A site that mixes charged and nonpolar side chains poses a double problem: a binder has to cover the greasy surface without cutting the charges off from both water and a partner. The largely helical site considered here, on a bacterial plasmid stabilization protein, was of this kind, and the binder was a nanobody.

Target sequence: MYNLIFPFSYEEKAKKFLKKHPELQKQYAKVLELIEINPYHPSLRLHKFKTANFEGYSVAINISYRIAIDFLVTEHEIVFINIGDHKEIYGKK

Starting nanobody: EVQLVESGGGLVQPGGSLTLSCAASGFISRFALMAWYRQAPGKKRELVAGILSGLPLEYDDSVKGRFTISRDNAKNSVYLQMNSLRAEDTAVYYCARDNPSSDEPEYDVWGQGTLVTVSS

Co-folded model of the target and the binder:
């Protein structure tokens, strides 16, 4: 089991995202459950990436939206960083 | 089997405060969508506040700024802090859990309710 850490900055982003996409609220809950059990589960499509401001991982909510996360020094702690579409997560443009 | 038990209701003067608690027994995912509803005499049950994994997502417009939903996973409990209470807040308050198996929000576990009366 992983300890999921939700900083205030992430919580504000997640609230805005989930209010804008109420149809994704239940899928979001399922994704969090799966991350807690096994972030390497194939359905999450865990992907390592780097931008100017961030190096870490993303997991899929669905084909359009992802969550950026990072593993802390201990392998069993995960910090949630960002949530959004491809442009929001990877910063392309 | 999951059961929800509300507490903290009572009689309070206008402008007063109450904290409602919803204790769960049995397993509820800490990521489940949870909500407070209320039903005033002669009215339909209405959503008051919703929370998902510690994120307060919804408040009825009439309670926004006065009520705060929160969750304590260690105590398996959801709370409703009610401030600046008004007579129109008089109702039976229910705690509910969304069915994790449905595609749409579907509250399938309900508590028996706790009465809040706001009266001079």
């Amino acid at each position: 089991m992983y300890n999921l850490i939700f900083p205030f900055s992430y919580e504000e982003k997640a609230k805005k995202f989930l209010k804008k996409h109420p149809e994704l609220q239940k899928q979001y809950a399922k994704v969090l459950e799966l991350i807690e059990i096994n972030p390497y589960h194939p359905s999450l499509r865990l992907h390592k990436f780097k931008t100017a401001n961030f190096e870490g991982y993303s997991v899929a909510i669905n084909i359009s939206y992802r969550i950026a996360i990072d593993f802390l020094v201990t392998e069993h702690e995960i910090v949630f960083i960002n949530i959004g579409d491809h442009k929001e997560i990877y910063g392309k443009k | 089997e999951v059961q929800l038990v509300e507490s903290g209701g009572g009689l309070v003067q206008p402008g007063g405060s109450l904290t409602l608690s919803c204790a769960a027994s049995g397993f509820i995912s800490r990521f489940a969508l949870m909500a407070w509803y209320r039903q005033a005499p002669g009215k339909k049950r209405e959503l008051v506040a919703g929370i998902l994994s510690g994120l307060p997502l919804e408040y009825d417009d009439s309670v926004k700024g006065r009520f705060t939903i929160s969750r304590d996973n260690a105590k398996n409990s959801v709370y409703l802090q009610m401030n600046s209470l008004r007579a129109e807040d008089t109702a039976v308050y229910y705690c509910a859990r969304d069915n994790p198996s449905s595609d749409e929000p579907e509250y399938d576990v309900w508590g028996q309710g706790t009465l809040v009366t706001v009266s001079s």

All structures were computed, and each change in binding reflects a prediction model's assessment of the interface, not a measurement. Residues are numbered sequentially along each chain, not by an antibody scheme.

In the nanobody's first binding loop, CDR1, Phe31 lay against target Leu4, Phe6, Ala29, Leu32, Glu33 and Glu36. In CDR2, Leu52, Leu55 and Leu57 covered helical target residues between Glu11 and Tyr28, while CDR3 gathered around target Lys26. Each step applied substitutions to the working design, meaning the best one so far.

## Step 1: Leu57Tyr and Pro100Glu

With the starting design as the baseline, Leu57Tyr plus Pro100Glu sharply lowered predicted affinity. Leu57 had rested on target Lys15, Leu18 and Gln25, while Pro100 in CDR3 had grazed target Lys26 and Lys30. The variant could not be placed reliably, and the effects of added bulk and added charge could not be separated.

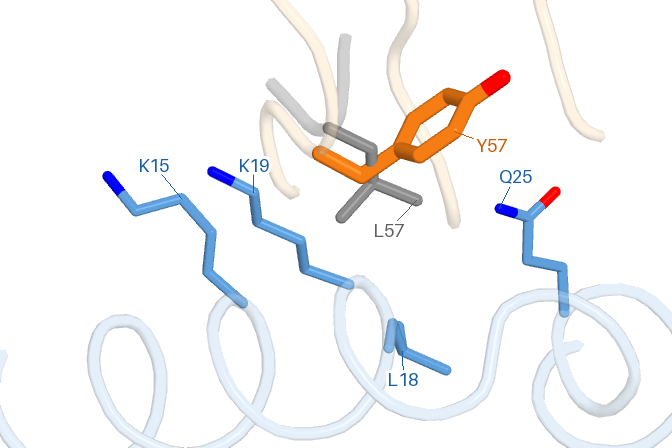
Leu57Tyr near target Lys15, Leu18 and Gln25, with the old side chain gray, the new one orange and target residues blue. Only one of the repeated predictions is pictured each time, with dashes for its possible hydrogen bonds; the text follows the consensus of the predictions, so the two can differ.

## Step 2: Leu55Arg

As far as predicted binding went, Leu55Arg was highly detrimental. The leucine had packed against target Glu11 and Ala14. Arginine could in principle pair with that glutamate, but no trustworthy complex emerged, suggesting that nonpolar packing mattered more here.

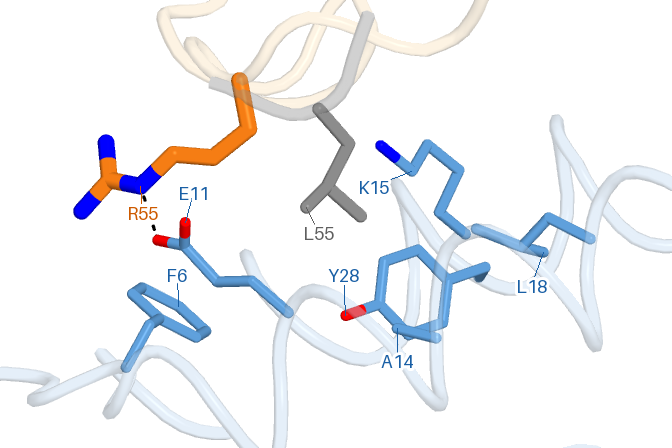
Leu55Arg beside target Glu11, Ala14 and Lys15.

## Step 3: Arg30Ile and Pro100Glu

Given Arg30Ile and Pro100Glu, affinity was expected to decrease steeply. Arg30 in CDR1 had formed a salt bridge with target Glu36, which isoleucine cannot do. The new binding geometry was uncertain, and Pro100Glu, shared with step 1, could equally have been responsible.

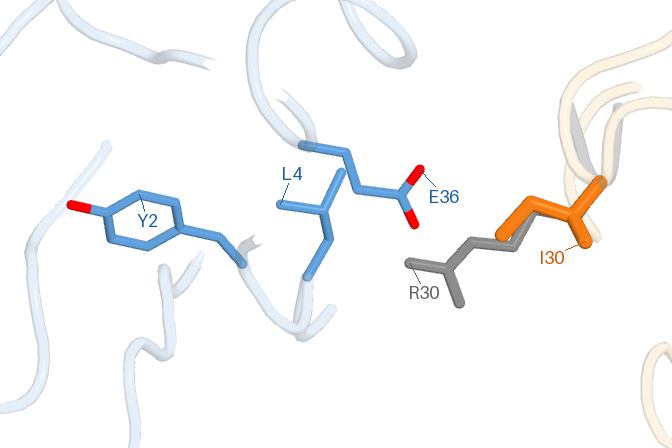
Arg30Ile with target Tyr2, Leu4 and Glu36.

## Step 4: Leu55His

With Leu55His, the nanobody was predicted to bind far less avidly. No dependable structure showed what became of the contacts with target Glu11 and Ala14, but a flat, polar ring was plausibly a poor replacement for a branched hydrocarbon.

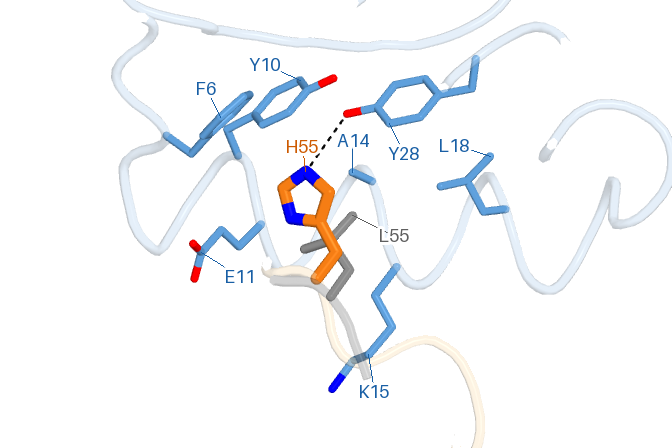
Leu55His among target Glu11, Ala14, Leu18 and Tyr28.

## Step 5: Leu55Tyr

Computed affinity following Leu55Tyr, with the working design as reference, decreased greatly. Again the complex was unresolved. Tyrosine offers ample nonpolar surface, so the spot by target Ala14 may have required leucine's size and shape as well as its greasiness.

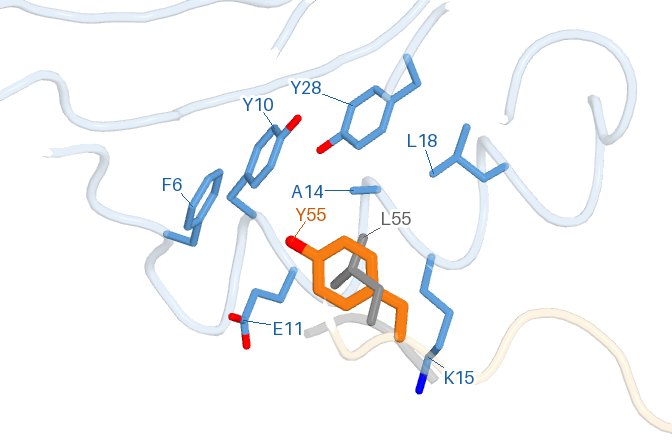
Leu55Tyr among target Phe6, Glu11, Ala14 and Tyr28.

## Step 6: Ser29Arg and Leu57Val

Relative to the working design, Ser29Arg with Leu57Val lowered modelled affinity. In CDR1, Arg29 turned a hydrogen bond with target Glu33 into a salt bridge. The shorter Val57 kept target Leu18 and Gln25, adding a backbone hydrogen bond to the latter, but lost Lys15. Binder Phe31 also lost target Ala29. The new polar contacts apparently did not repay the lost packing.

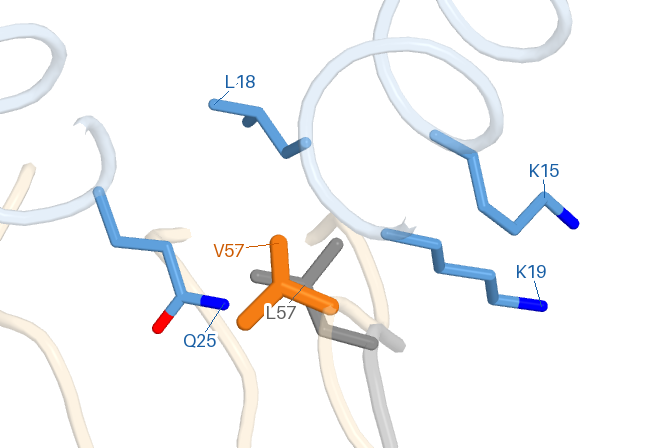
Leu57Val facing target Lys15, Leu18 and Gln25.

## Step 7: Pro105Ile

For predicted binding, Pro105Ile was beneficial, and it entered the working design. This CDR3 proline had only brushed target Lys26, and isoleucine likewise just skimmed Gln25 and Lys26. However, binder Ser102 gained a backbone hydrogen bond to target Lys30. Removing proline's constraint on the backbone may have let the loop settle more favorably.

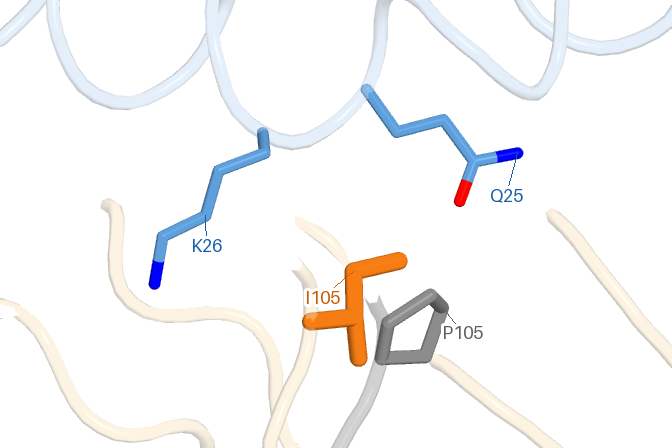
Pro105Ile next to target Gln25 and Lys26.

## Step 8: Leu33Ile and Ser102Thr

After Leu33Ile and Ser102Thr, affinity was expected to stay roughly put, and neither was kept. In CDR1, Ile33 packed against target Gln25, which leucine had scarcely reached. Thr102 hydrogen-bonded to target Lys26 in place of Lys30. Target Lys15 passed from binder Leu57 to Leu55, and binder Ser29 lost its bond to target Glu33. Gains and losses seemed to cancel.

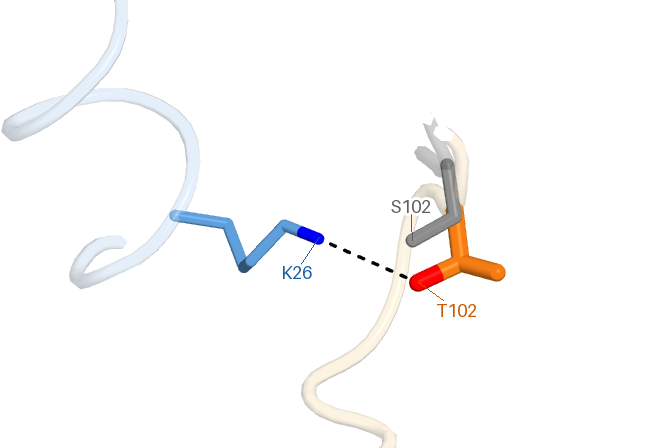
Ser102Thr beside target Lys26.

## Step 9: Phe31Leu

With Phe31Leu, the modelled nanobody bound much less avidly. Leucine retained target Phe6, Leu32 and Glu36 but lost Leu4 and Glu33. Binder Ser29, Leu52 and Leu57 also lost contacts, although binder Glu58 gained a hydrogen bond to target Gln25. The broad aromatic ring probably helped to seat the whole interface.

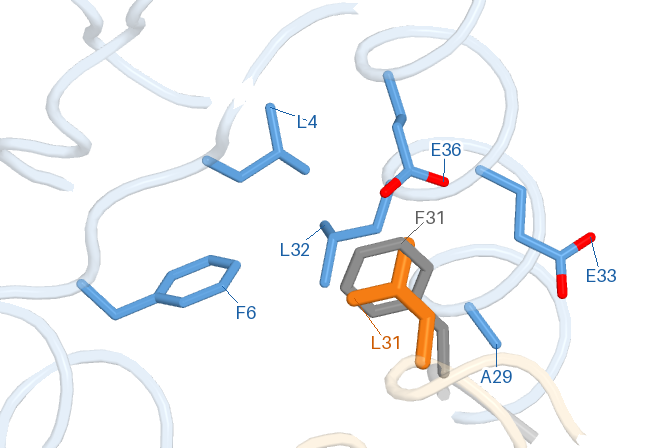
Phe31Leu amid target Leu4, Phe6, Leu32, Glu33 and Glu36.

## Step 10: Ser29Thr and Pro100Leu

Predicted affinity following Ser29Thr and Pro100Leu fell below that of the working design. Leu100 packed against target Ala29 and Lys30, improving on proline's faint contact, but Thr29 lost serine's hydrogen bond to target Glu33 despite retaining a hydroxyl. Either that loss or an altered CDR3 shape could have outweighed the packing.

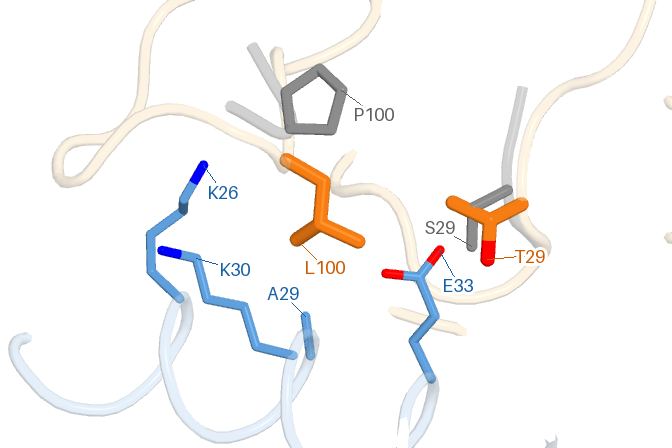
Pro100Leu and Ser29Thr with target Ala29, Lys30 and Glu33.

## Step 11: Leu33Phe and Pro100Leu

Against the same baseline, Leu33Phe with Pro100Leu reduced computed affinity. Phe33 pressed on target Gln25, and Leu100 on target Lys26 and Ala29, where the old residues had made only glancing contact. Binder Asp98, however, stopped packing against target Lys26, so the added bulk may have displaced a useful interaction.

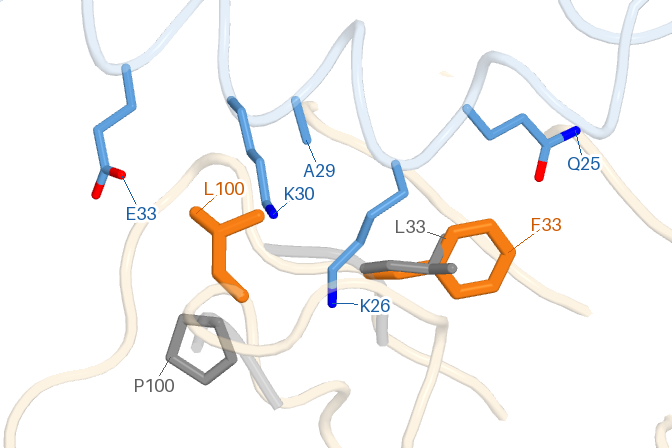
Pro100Leu and Leu33Phe with target Gln25, Lys26 and Ala29.

## Step 12: Leu55Asn and Asp98Glu

In terms of predicted binding, Leu55Asn with Asp98Glu was severely detrimental, leaving no reliable structure. Asparagine is near leucine in size but polar, and glutamate lengthened the side chain that had paired with target Lys26. Earlier steps cast suspicion on Leu55Asn, though this pair did not isolate it.

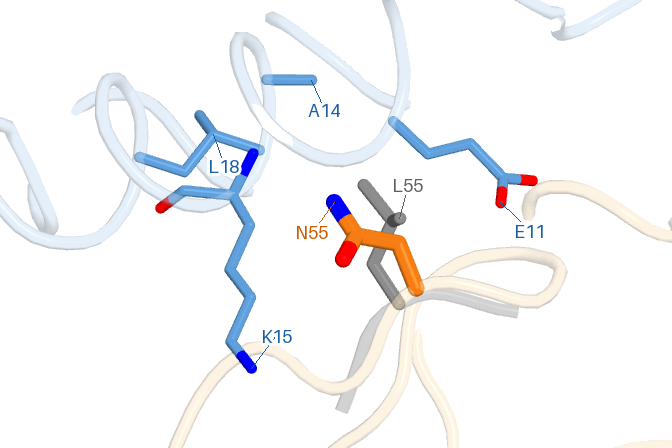
Leu55Asn near target Glu11, Ala14, Lys15 and Leu18.

## Step 13: Leu55His and Leu57Ala

With both Leu55His and Leu57Ala, affinity was expected to drop a long way. These removed much of the hydrocarbon that CDR2 had laid across target Ala14, Lys15 and Leu18, and no convincing bound arrangement was found. Leu55His alone had already been damaging, so alanine's share remained unknown.

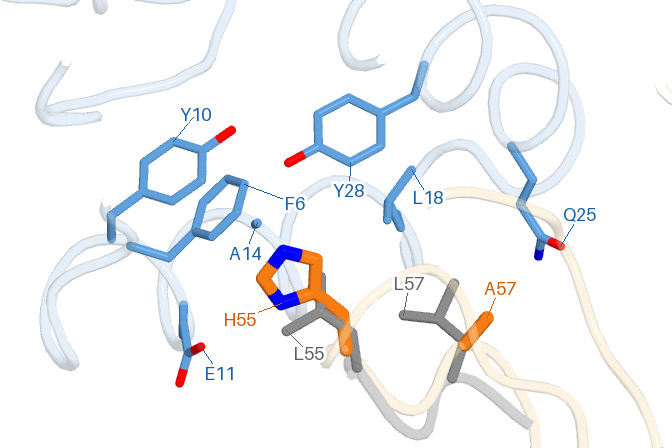
Leu55His and Leu57Ala with target Glu11, Ala14, Leu18 and Gln25.

## Step 14: Ser53Leu and Ile105Ser

Carrying Ser53Leu and Ile105Ser, the nanobody was predicted to bind less avidly. In CDR2, Ser53 had grazed target Leu32, and leucine added only a light touch on Phe6, while Ser105 hardly reached target Lys26. Binder Leu33 gained packing on target Gln25, but binder Ser29, Phe31 and Leu52 lost contacts with target Glu33, Phe6 and Gln25, respectively. The cost therefore seemed indirect.

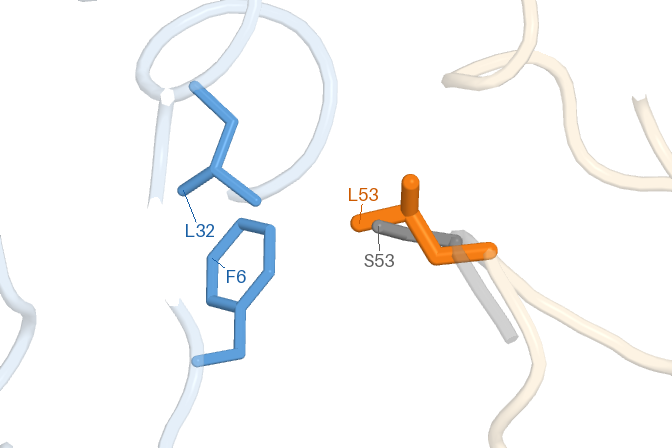
Ser53Leu beside target Phe6 and Leu32.

## Step 15: Pro56Ala and Asp98Met

Modelled affinity following Pro56Ala and Asp98Met decreased relative to the working design. CDR2 position 56 stayed at the fringe of target Lys15 and Lys19. Met98 still lay against target Lys26 but could not form aspartate's salt bridge, and binder Ser102 lost its backbone bond to target Lys30. The missing polar interactions were the likelier cause.

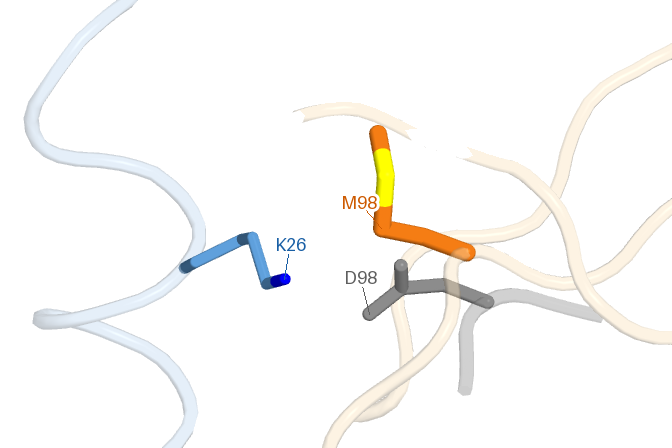
Asp98Met alongside target Lys26.

## Step 16: Ser53Asn and Gly54Arg

With the working design as the baseline, Ser53Asn plus Gly54Arg raised predicted affinity, and both were carried forward. Gly54 in CDR2 had made no consistent contact, whereas arginine formed a salt bridge with target Glu11. Position 53 shifted its faint contact from target Leu32 to Phe6. Binder Leu33 gained packing on target Gln25 and Lys26 as binder Leu52 left Gln25. The salt bridge was a plausible contributor, though never tested alone: unlike in step 2, the charge arrived with Leu55 intact.

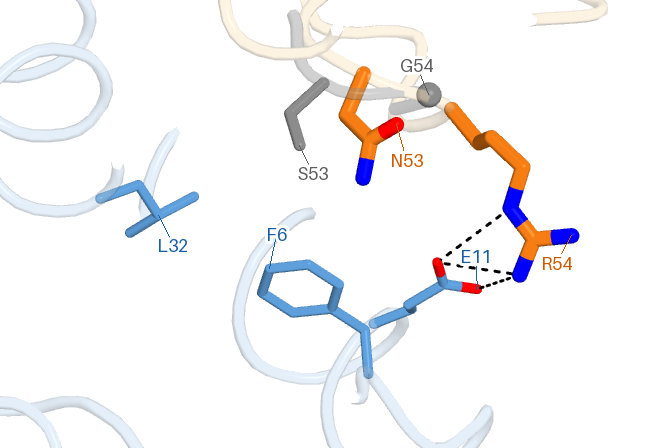
Gly54Arg and Ser53Asn with target Phe6, Glu11 and Leu32.

## Step 17: Leu33Ile and Glu58Ser

As far as computed binding went, Leu33Ile with Glu58Ser was beneficial, and both were kept. Position 33 moved its packing from target Gln25 and Lys26 to Ala29, a natural partner for a hydrocarbon. In CDR2, Ser58 gave up glutamate's hydrogen bond to target Gln25. Binder Ser29, Leu55 and Leu57 also lost contacts with target Glu33, Glu11 and Lys15, respectively, so the contacts did not readily explain the gain.

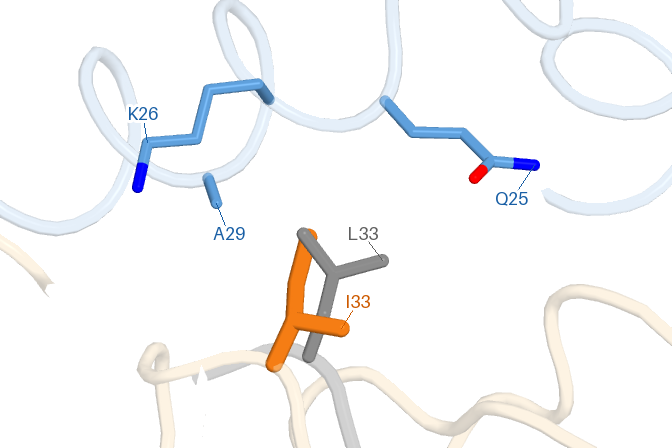
Leu33Ile near target Gln25, Lys26 and Ala29.

## What the predictions favored

The best design combined Leu33Ile, Ser53Asn, Gly54Arg, Glu58Ser and Pro105Ile. Its interface was modelled with confidence, and its predicted binding was far better than at the start.

Final nanobody: EVQLVESGGGLVQPGGSLTLSCAASGFISRFAIMAWYRQAPGKKRELVAGILNRLPLSYDDSVKGRFTISRDNAKNSVYLQMNSLRAEDTAVYYCARDNPSSDEIEYDVWGQGTLVTVSS

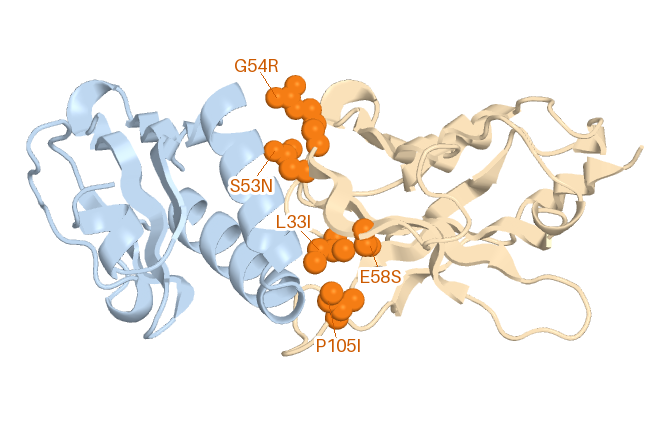
The whole final complex, with the target pale blue, the binder pale orange and side chains that differ from the start as orange spheres.

The predictions favored a binder built on well-fitted nonpolar side chains. These were an aromatic Phe31 over target Leu4, Phe6 and Leu32, and a leucine at position 55 against target Ala14. Leu57 also seemed worth keeping, although it was never changed alone.

Around this core, they favored complementary charges. In the final model, binder Arg30, Asp98 and Asp103 paired with target Glu36, Lys26 and Lys30, respectively, and CDR3 added backbone hydrogen bonds to both lysines. Isoleucine at binder position 105 helped by itself and ended up against target Lys26, whereas Asn53 with Arg54, and Ile33 with Ser58, were supported only as pairs.

The changes most clearly disfavored were shrinking Phe31 to leucine and putting charged, polar or aromatic residues at binder position 55. Every variant that replaced binder Ser29, Arg30, Asp98 or Pro100 also fared worse, though always alongside another substitution. On this target, the predictions favored preserving the nonpolar anchors and their flanking salt bridges while varying the positions beside them.